Scientist: One residue stands out at this site: a tyrosine on a strand, in a neighbourhood crowded with acids. What is the target, and what are we starting from?

Colleague: The target is an immunity 22 family protein from Cellulophaga lytica, possibly one domain of it. The starting binder is a nanobody. Structures and binding verdicts alike are computed here; none of them has been measured.

Target sequence: MSNIHLWIGNVNSSENEYDEYFDQDDEICGFCIDTGEEEYDEDFIGAIPKYEKLLDVKDILEDTILSKEEYQKVISICEQKGLNKVNATFYYSDTELKPDIRKMYNGLHYIGLFKSEMA

Starting binder sequence: QVQLQESGGGLVQAGGSLRLSCAASGNTLSIRFMGWYRQAPGKEREFVASISRRGSAKYADSVKGRFTISRDNAKNTVYLQMNSLKPEDTAVYYCAVAYHRLLLEDGRPNYWGQGTQVTVSS

Structure prediction before any mutation:
């Protein structure tokens, strides 16, 4: 059973700036800096391109591998954080990682660790 | 939006070789994982091979040792070198891309190409 860490937010960065956060080709990436890791495993990340329009949280979750049973929990957490309309999300499968709940990752809020659709 | 254009299919004798290409246009995250599926007449679409941006490849057991997947990140293009072709390799070959490897390998890529026919005659 595979769980995912989930980030969601409303970001103003350009599409290129948003994407570069995940790029490990030439230098330590933004995600690696923020997690304190030398690298992340690209096989286990879901780095979705930012959307041009703001979406309801429910709609953005449909593009992730989040288990549908977790949707209401995630939506509720987002509402408590004031995240009603959002344009970005990413997720990462590493149960040993301990994201800082007070830290922003690529301008996104860390939502938590949840069940995924995938093994 | 991502657009995928396959090329390189055709008719080849058993034992021969073909190289398929698929050029992608779109956001770099959307094409982080690229791969190939195939569908023979009367069969379900099946996984052939996948590759990450950093070159990590996986293959279906039926093609291991005969097929090689590669990519050129500067051109956003994935290739499938098919050697020692057999009549059972006859199928429409589909390019596929995803922002997560498991989506690609579970038959749920974010985008599919239109397909290119490969026919291997005995």
């Amino acid at each position: 059973m595979s769980n995912i860490h989930l980030w969601i937010g409303n970001v103003n960065s350009s599409e290129n700036e948003y994407d570069e956060y995940f790029d490990q080709d030439d230098e330590i990436c933004g995600f690696c800096i923020d997690t304190g890791e030398e690298e992340y495993d690209e096989d286990f990340i879901g780095a979705i391109p930012k959307y041009e329009k703001l979406l309801d949280v429910k709609d953005i979750l449909e593009d992730t591998i989040l288990s549908k049973e977790e949707y209401q929990k995630v939506i509720s957490i987002c509402e408590q954080k004031g995240l009603n309309k959002v344009n970005a999300t990413f997720y990462y499968s590493d149960t040993e990682l301990k994201p800082d709940i007070r830290k922003m990752y690529n301008g996104l809020h860390y939502i938590g660790l949840f069940k995924s659709e995938m093994a | 939006q991502v657009q995928l254009q396959e090329s390189g299919g055709g008719l080849v004798q058993a034992g021969g070789s073909l190289r398929l290409s698929c050029a992608a246009s779109g956001n770099t995250l959307s094409i982080r994982f690229m791969g190939w599926y195939r569908q023979a007449p009367g069969k379900e679409r099946e996984f052939v091979a996948s590759i990450s941006r950093r070159g990590s490849a996986k293959y279906a057991d039926s093609v291991k040792g005969r097929f090689t997947i590669s990519r050129d990140n500067a051109k956003n293009t994935v290739y499938l070198q098919m050697n020692s072709l057999k009549p059972e390799d006859t199928a429409v070959y589909y390019c596929a891309v995803a922002y997560h490897r498991l989506l690609l390998e579970d038959g749920r890529p974010n985008y599919w190409g239109q397909g290119t026919q490969v026919t291997v005659s005995s």

Residues are counted straight along each chain, not by an antibody scheme. That tyrosine is the target's Tyr91. In the starting model, the binder's His100, in CDR3, lies against it. Binder arginines in all three CDRs pair with target acids, and the binder's Leu29, in CDR1, sits in a greasier spot by the target's Phe22, Ala47 and Pro49.

Scientist: Start at the far end of CDR3. What happens to binding in the p.Glu105Leu, p.Asp106Tyr, p.Arg108Leu variant?

Colleague: It likely goes down, and steeply. In the starting binder, Arg108 forms a salt bridge with the target's Glu117, Asp106 lightly meets Met118, and Glu105 has no lasting partner. The variant's placement is too uncertain to read new contacts. Leucine cannot pair with Glu117, which may be part of the cost, but the three mutations came together. The start remains the current lead.

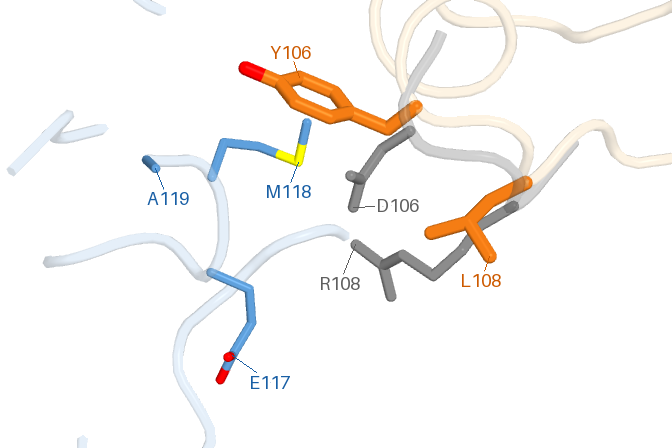
Binder mutations p.Asp106Tyr and p.Arg108Leu near the target's Glu117, Met118 and Ala119, with the old side chains gray, the new ones orange and the target's residues blue. These views use one predicted model apiece and draw its polar contacts as dashes; a bond that most other predictions lack is treated as absent in the text.

Scientist: Would p.Leu103Ala, also in CDR3, make the binder better?

Colleague: Probably not; it looks worse. Leu103 rests against the target's Ile65 and Met118, both greasy. The model gives no trustworthy position for the alanine. A plausible reason is size: alanine offers less greasy surface to those two neighbours. The mutation is not carried forward.

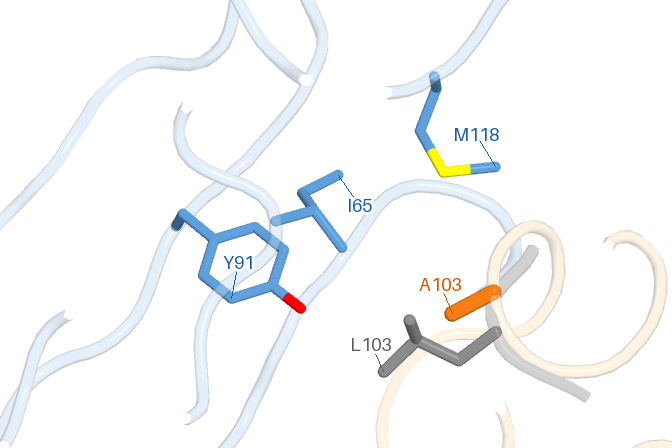
Binder mutation p.Leu103Ala, with the target's Ile65, Tyr91 and Met118.

Scientist: Before I put p.Leu29Gln, p.Ser30Thr, p.Leu102Ile on the order sheet, tell me: does it hurt binding to the target?

Colleague: Yes, binding is predicted to suffer badly. Leu29 nestles among the target's Tyr18, Asp19, Phe22, Ala47 and Pro49, while Ser30 only grazes Pro49 and Leu102 only grazes Met118. None of the replacements can be placed reliably. Polar glutamine is probably a poorer match for the greasy part of Leu29's surroundings, though this trial can't separate it from the other two. The current lead is unchanged.

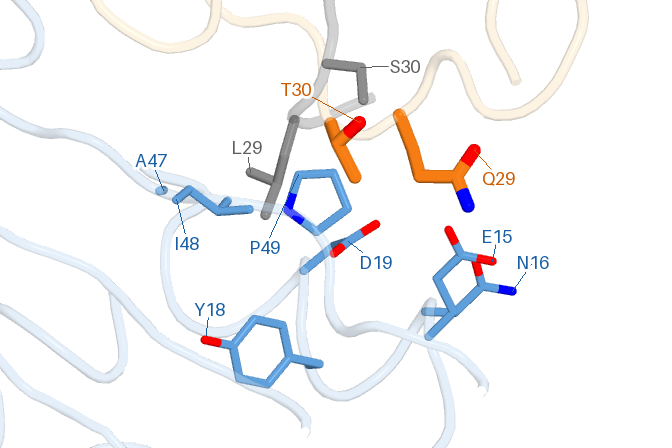
Binder mutations p.Leu29Gln and p.Ser30Thr, laid onto the earlier design's pose, near the target's Glu15, Asp19, Ala47 and Pro49.

Scientist: Now Arg108 by itself. Is it true that p.Arg108Tyr would leave binding to the target unaffected?

Colleague: No, binding would be expected to drop. The arginine's salt bridge with the target's Glu117 is the contact at stake, and the tyrosine has no dependable position in the model. Tyrosine carries no positive charge to offer Glu117, which is the likeliest reason in this starting background. The current lead is still the starting binder.

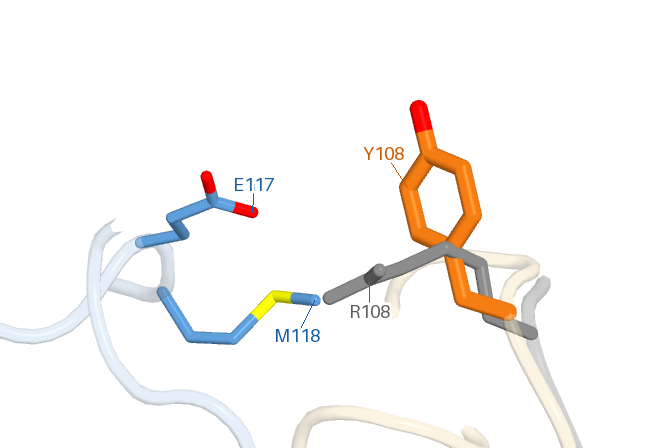
Binder mutation p.Arg108Tyr beside the target's Glu117 and Met118.

Scientist: Next, three CDR3 mutations together: p.His100Ser, p.Glu105Asp, p.Asp106Gln. Does binding rise?

Colleague: Yes, it is predicted to rise. On paper His100 gives up a lot: it lies against the target's Phe44, Ile45, Gly46 and Tyr91, and Ser100 makes only light contact with the last three. Residue 105 has no stable partner before or after, and residue 106 brushes Met118 both times. Elsewhere, the binder's Lys58, in CDR2, gains a salt bridge with the target's Asp43, and Leu29 now reaches Glu15. Losing the negative charge of Asp106 may also help against so acidic a target, but the trial doesn't isolate it. All three mutations enter the current lead.

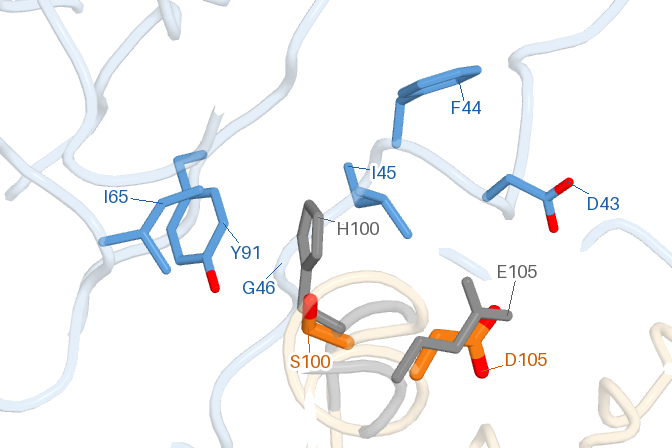
Binder mutations p.His100Ser and p.Glu105Asp, with the target's Asp43, Phe44, Ile45, Gly46 and Tyr91 among the residues shown.

Scientist: With that new background, I'd revisit p.Leu103Ala. Is complex formation with the target favoured or disfavoured by it?

Colleague: Favoured, according to the prediction, the reverse of its effect in the starting binder. Ala103 has only slight contact with Ile65 and Met118, so the local contact shrinks again. But the binder's Phe33 shifts from the target's Glu42 to Ile45, Arg54 pairs with Asp25, and the backbone of Tyr99 hydrogen-bonds with that of Ala47. Perhaps the smaller side chain leaves room for the rest to settle. The mutation joins the current lead.

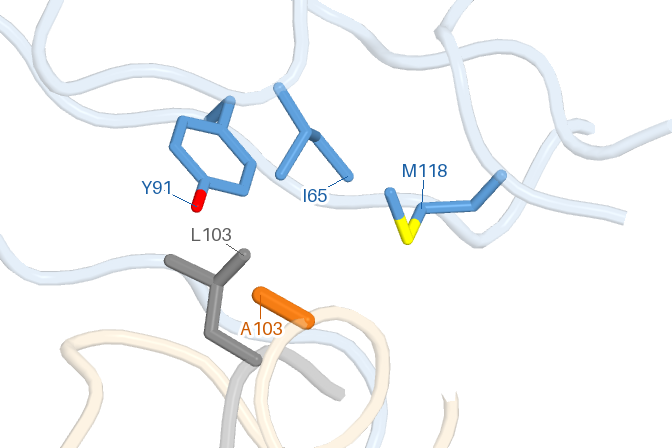
Binder mutation p.Leu103Ala in the later background, with the target's Ile65, Tyr91 and Met118.

Scientist: What happens to binding in the p.Lys58Pro, p.Asn110Thr variant?

Colleague: It likely goes down a long way. Lys58 holds its salt bridge with the target's Asp43, and the side chain of Asn110, in CDR3, hydrogen-bonds to the backbone of Asp63. Both contacts vanish, as does the salt bridge between Arg54 and Asp25. Proline has no charge with which to answer Asp43, a likely contributor, but the two mutations aren't separated. Neither is kept.

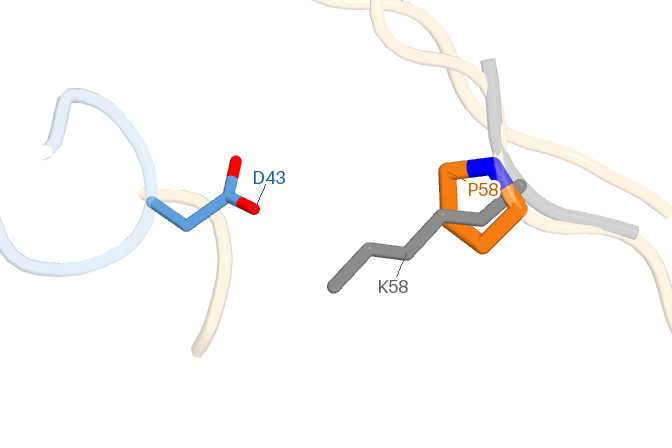
Binder mutation p.Lys58Pro beside the target's Asp43.

Scientist: Would p.Ala98Gly, p.Ser100His, p.Gln106Glu make the binder better?

Colleague: Probably not; it looks far worse. In the current lead, Ser100 hydrogen-bonds to the target's Tyr91, while Gln106 leans on Met118 and its side chain hydrogen-bonds to the backbone of Ala119. His100 covers more of the target, touching Ile45, Gly46, Ile65 and Tyr91, so added contact doesn't guarantee a better prediction. Glu106 loses the Ala119 bond and most of its hold on Met118; its negative charge may be unwelcome here. Ala98 has no direct role before or after. The current lead stands.

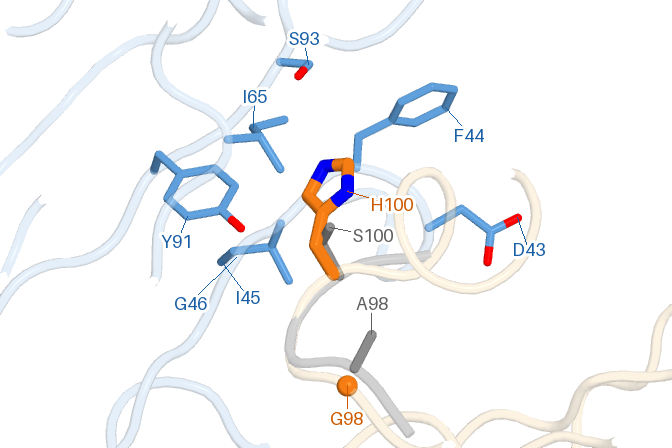
Binder mutations p.Ser100His and p.Ala98Gly, with the target's Ile45, Gly46, Ile65 and Tyr91 among the residues shown.

Scientist: Before I put p.Tyr99Phe, p.Asn110Ser on the order sheet, tell me: does it hurt binding to the target?

Colleague: Yes, binding is expected to suffer. Phe99 keeps the backbone hydrogen bond with the target's Ala47 and still lies against Ile48, Pro49 and Asp63. The visible loss is at 110, where serine no longer bonds to the backbone of Asp63. Serine is shorter than asparagine and may not reach, though the loss of Tyr99's hydroxyl can't be ruled out. Both mutations are dropped.

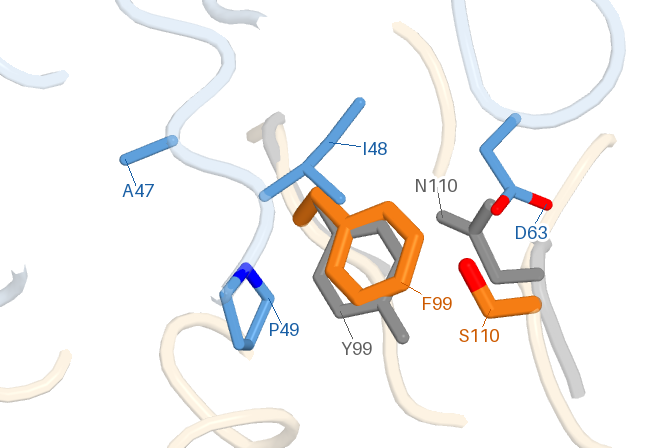
Binder mutations p.Tyr99Phe and p.Asn110Ser near the target's Ala47, Ile48, Pro49 and Asp63.

Scientist: Is it true that p.Ser100His, p.Asp105Leu, p.Gln106Tyr would leave binding to the target unaffected?

Colleague: No, the prediction is a sharp drop. The contacts at risk are Ser100's with Tyr91 and Gln106's with Met118 and Ala119; Asp105 has none to lose. The variant's pose is too unsure to show what replaces them. Bulkier side chains at 100 and 106 may fit poorly, but blame can't be divided. The current lead holds.

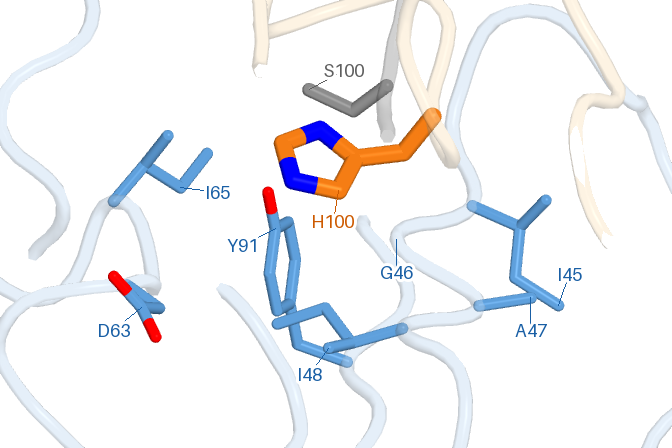
Binder mutation p.Ser100His, with the target's Ile45, Gly46, Ile65 and Tyr91 among the residues shown.

Scientist: Another combination: p.Ser100His, p.Ala103Leu, p.Gln106Asp. Does binding rise after it?

Colleague: No, it is predicted to fall, and far. This restores the starting residues at all three positions while keeping Asp105. The hydrogen bonds of Ser100 to Tyr91 and of Gln106 to Ala119 are again what is put at risk, and the new side chains can't be located with confidence. The return of a negative charge at 106 may count against it, but that remains one of three changes. None is adopted.

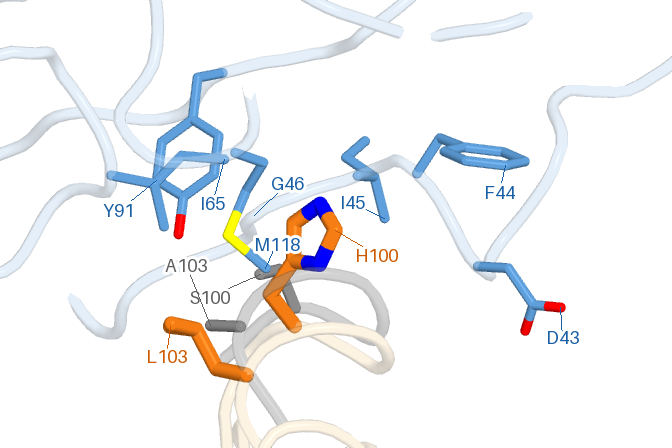
Binder mutations p.Ser100His and p.Ala103Leu, with the target's Ile45, Ile65, Tyr91 and Met118 among the residues shown.

Scientist: Is complex formation with the target favoured or disfavoured by p.Leu29Tyr, p.Ser100Arg?

Colleague: Strongly disfavoured, by the prediction. In the current lead, Leu29 lies along the target's Glu15, Asn16 and Asp19, and Ser100 bonds to Tyr91. Neither newcomer has a reliable position. Both are much larger than what they replace, so crowding is a fair guess, and arginine's positive charge evidently doesn't rescue the pair. The current lead is unaltered.

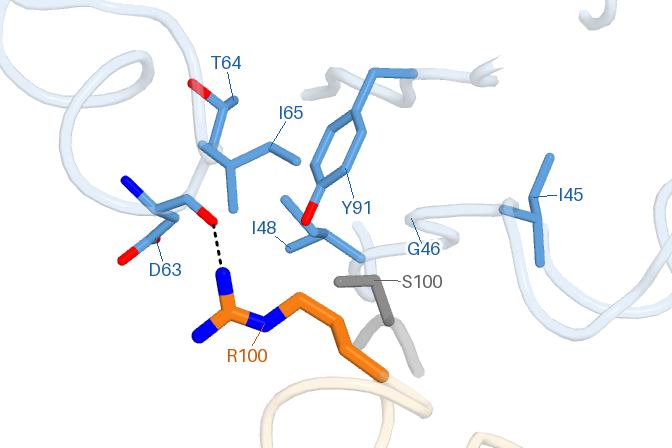
Binder mutation p.Ser100Arg, with the target's Ile45, Gly46, Asp63 and Tyr91 among the residues shown.

Scientist: What happens to binding in the p.Ile31Thr, p.Arg108Tyr variant?

Colleague: It likely goes up. Residue 31, in CDR1, has no firm contact with the target either way. Arg108 both pairs with Glu117 and lies on Met118; Tyr108 gives up the salt bridge but keeps Met118. The binder's Asn27, in CDR1, gains a hydrogen bond to Glu15, while Ser30 loses Pro49 and Arg32 loses a bond to the backbone of Asp19. Tyrosine's aromatic ring suits a greasy methionine, but these contacts don't fully explain the gain, nor say which mutation brings it. Both join the current lead.

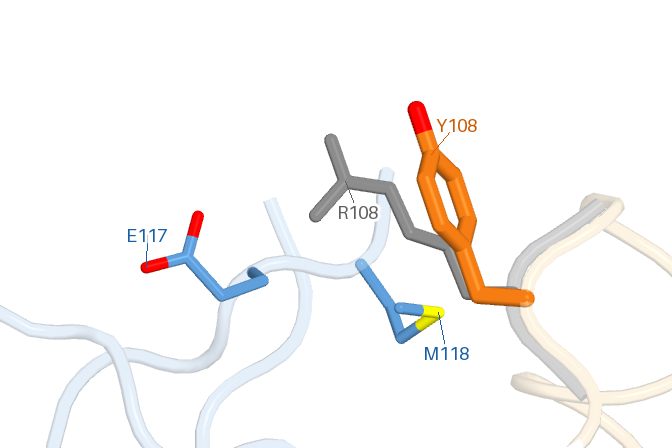
Binder mutation p.Arg108Tyr in the later background, beside the target's Glu117 and Met118.

Scientist: Would p.Asn27Thr make the binder better?

Colleague: Probably not; it looks far worse, and here a single mutation is responsible. Asn27's hydrogen bond to the target's Glu15 disappears, and nearby Leu29 lets go of Glu15, Asp19 and Pro49. Arg32 picks up Pro49, which doesn't compensate. Threonine is polar too, so polarity alone isn't enough; its shorter side chain may fall short. Asn27 stays.

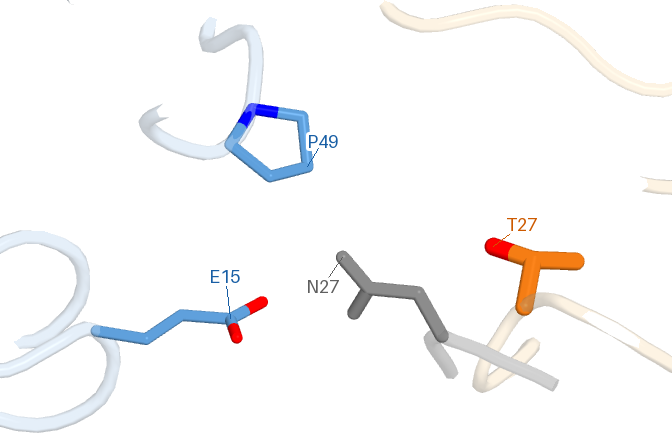
Binder mutation p.Asn27Thr near the target's Glu15 and Pro49.

Scientist: Before I put p.Leu29Ile, p.Tyr99Leu, p.Ala103Ser on the order sheet, tell me: does it hurt binding to the target?

Colleague: Yes, binding is predicted to suffer badly. Leu29 touches Glu15, Asp19 and Pro49; Tyr99 holds Ala47, Ile48, Pro49 and Asp63; Ala103 makes only light contact. The variant has no dependable pose. Leucine lacks tyrosine's aromatic ring, a possible factor, but the mutations can't be told apart. The current lead survives.

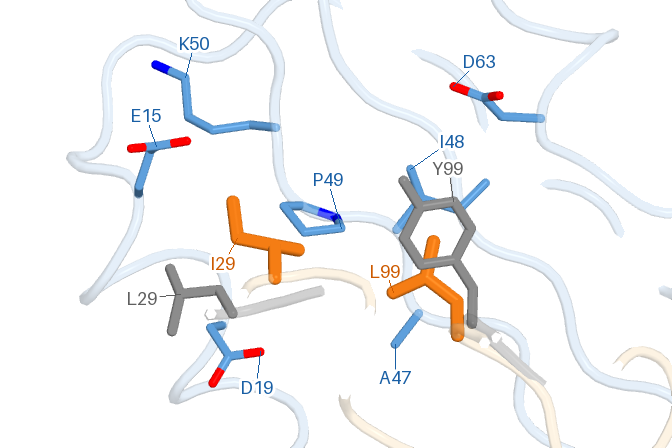
Binder mutations p.Tyr99Leu and p.Leu29Ile, laid onto the earlier design's pose, near the target's Glu15, Asp19, Ala47, Ile48 and Pro49.

Scientist: So which design finishes on top?

Colleague: The one carrying p.Ile31Thr, p.His100Ser, p.Leu103Ala, p.Glu105Asp, p.Asp106Gln and p.Arg108Tyr. It is predicted to bind far better than the start.

Final binder sequence: QVQLQESGGGLVQAGGSLRLSCAASGNTLSTRFMGWYRQAPGKEREFVASISRRGSAKYADSVKGRFTISRDNAKNTVYLQMNSLKPEDTAVYYCAVAYSRLALDQGYPNYWGQGTQVTVSS

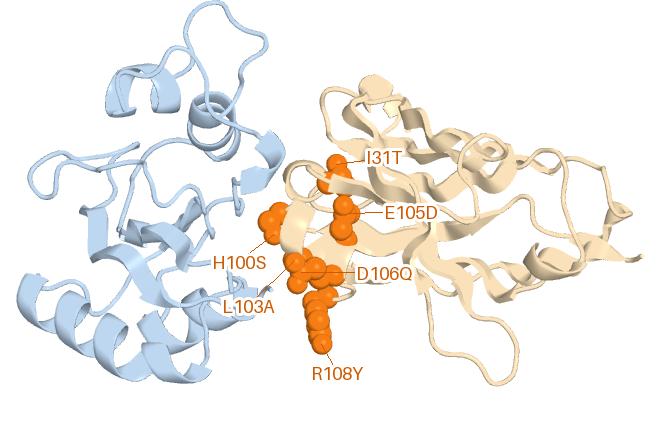
The whole final complex, target pale blue and binder pale orange, with the side chains that differ from the start as orange spheres.

Scientist: What does this target want from a binder?

Colleague: The predictions favour positive charge facing its acids. In the final model, the binder's Arg32 and Arg53 pair with Asp19, Arg54 with Asp25, and Lys58 and Arg101 with Asp43. Of these, only Lys58 was tested, and only alongside Asn110.

In CDR1, keep Asn27 for Glu15; that is the clearest single result. Keep Leu29 too: glutamine, tyrosine and isoleucine all fared badly there, though always in company.

In CDR3, the predictions favour Tyr99 against Ile48 and Pro49, a small polar serine at 100 for Tyr91, and a neutral glutamine at 106 for Met118 and Ala119. Asparagine at 110 also looks worth keeping. The alternatives at these positions failed only in combinations, so each lesson is provisional.

Positions 103 and 108 depend on background: alanine and tyrosine look poor in the starting binder, yet each belongs to a later variant that improves. Retest such mutations when the lead changes. And avoid bulk at 100, negative charge at 106, and the assumption that more contact means better binding.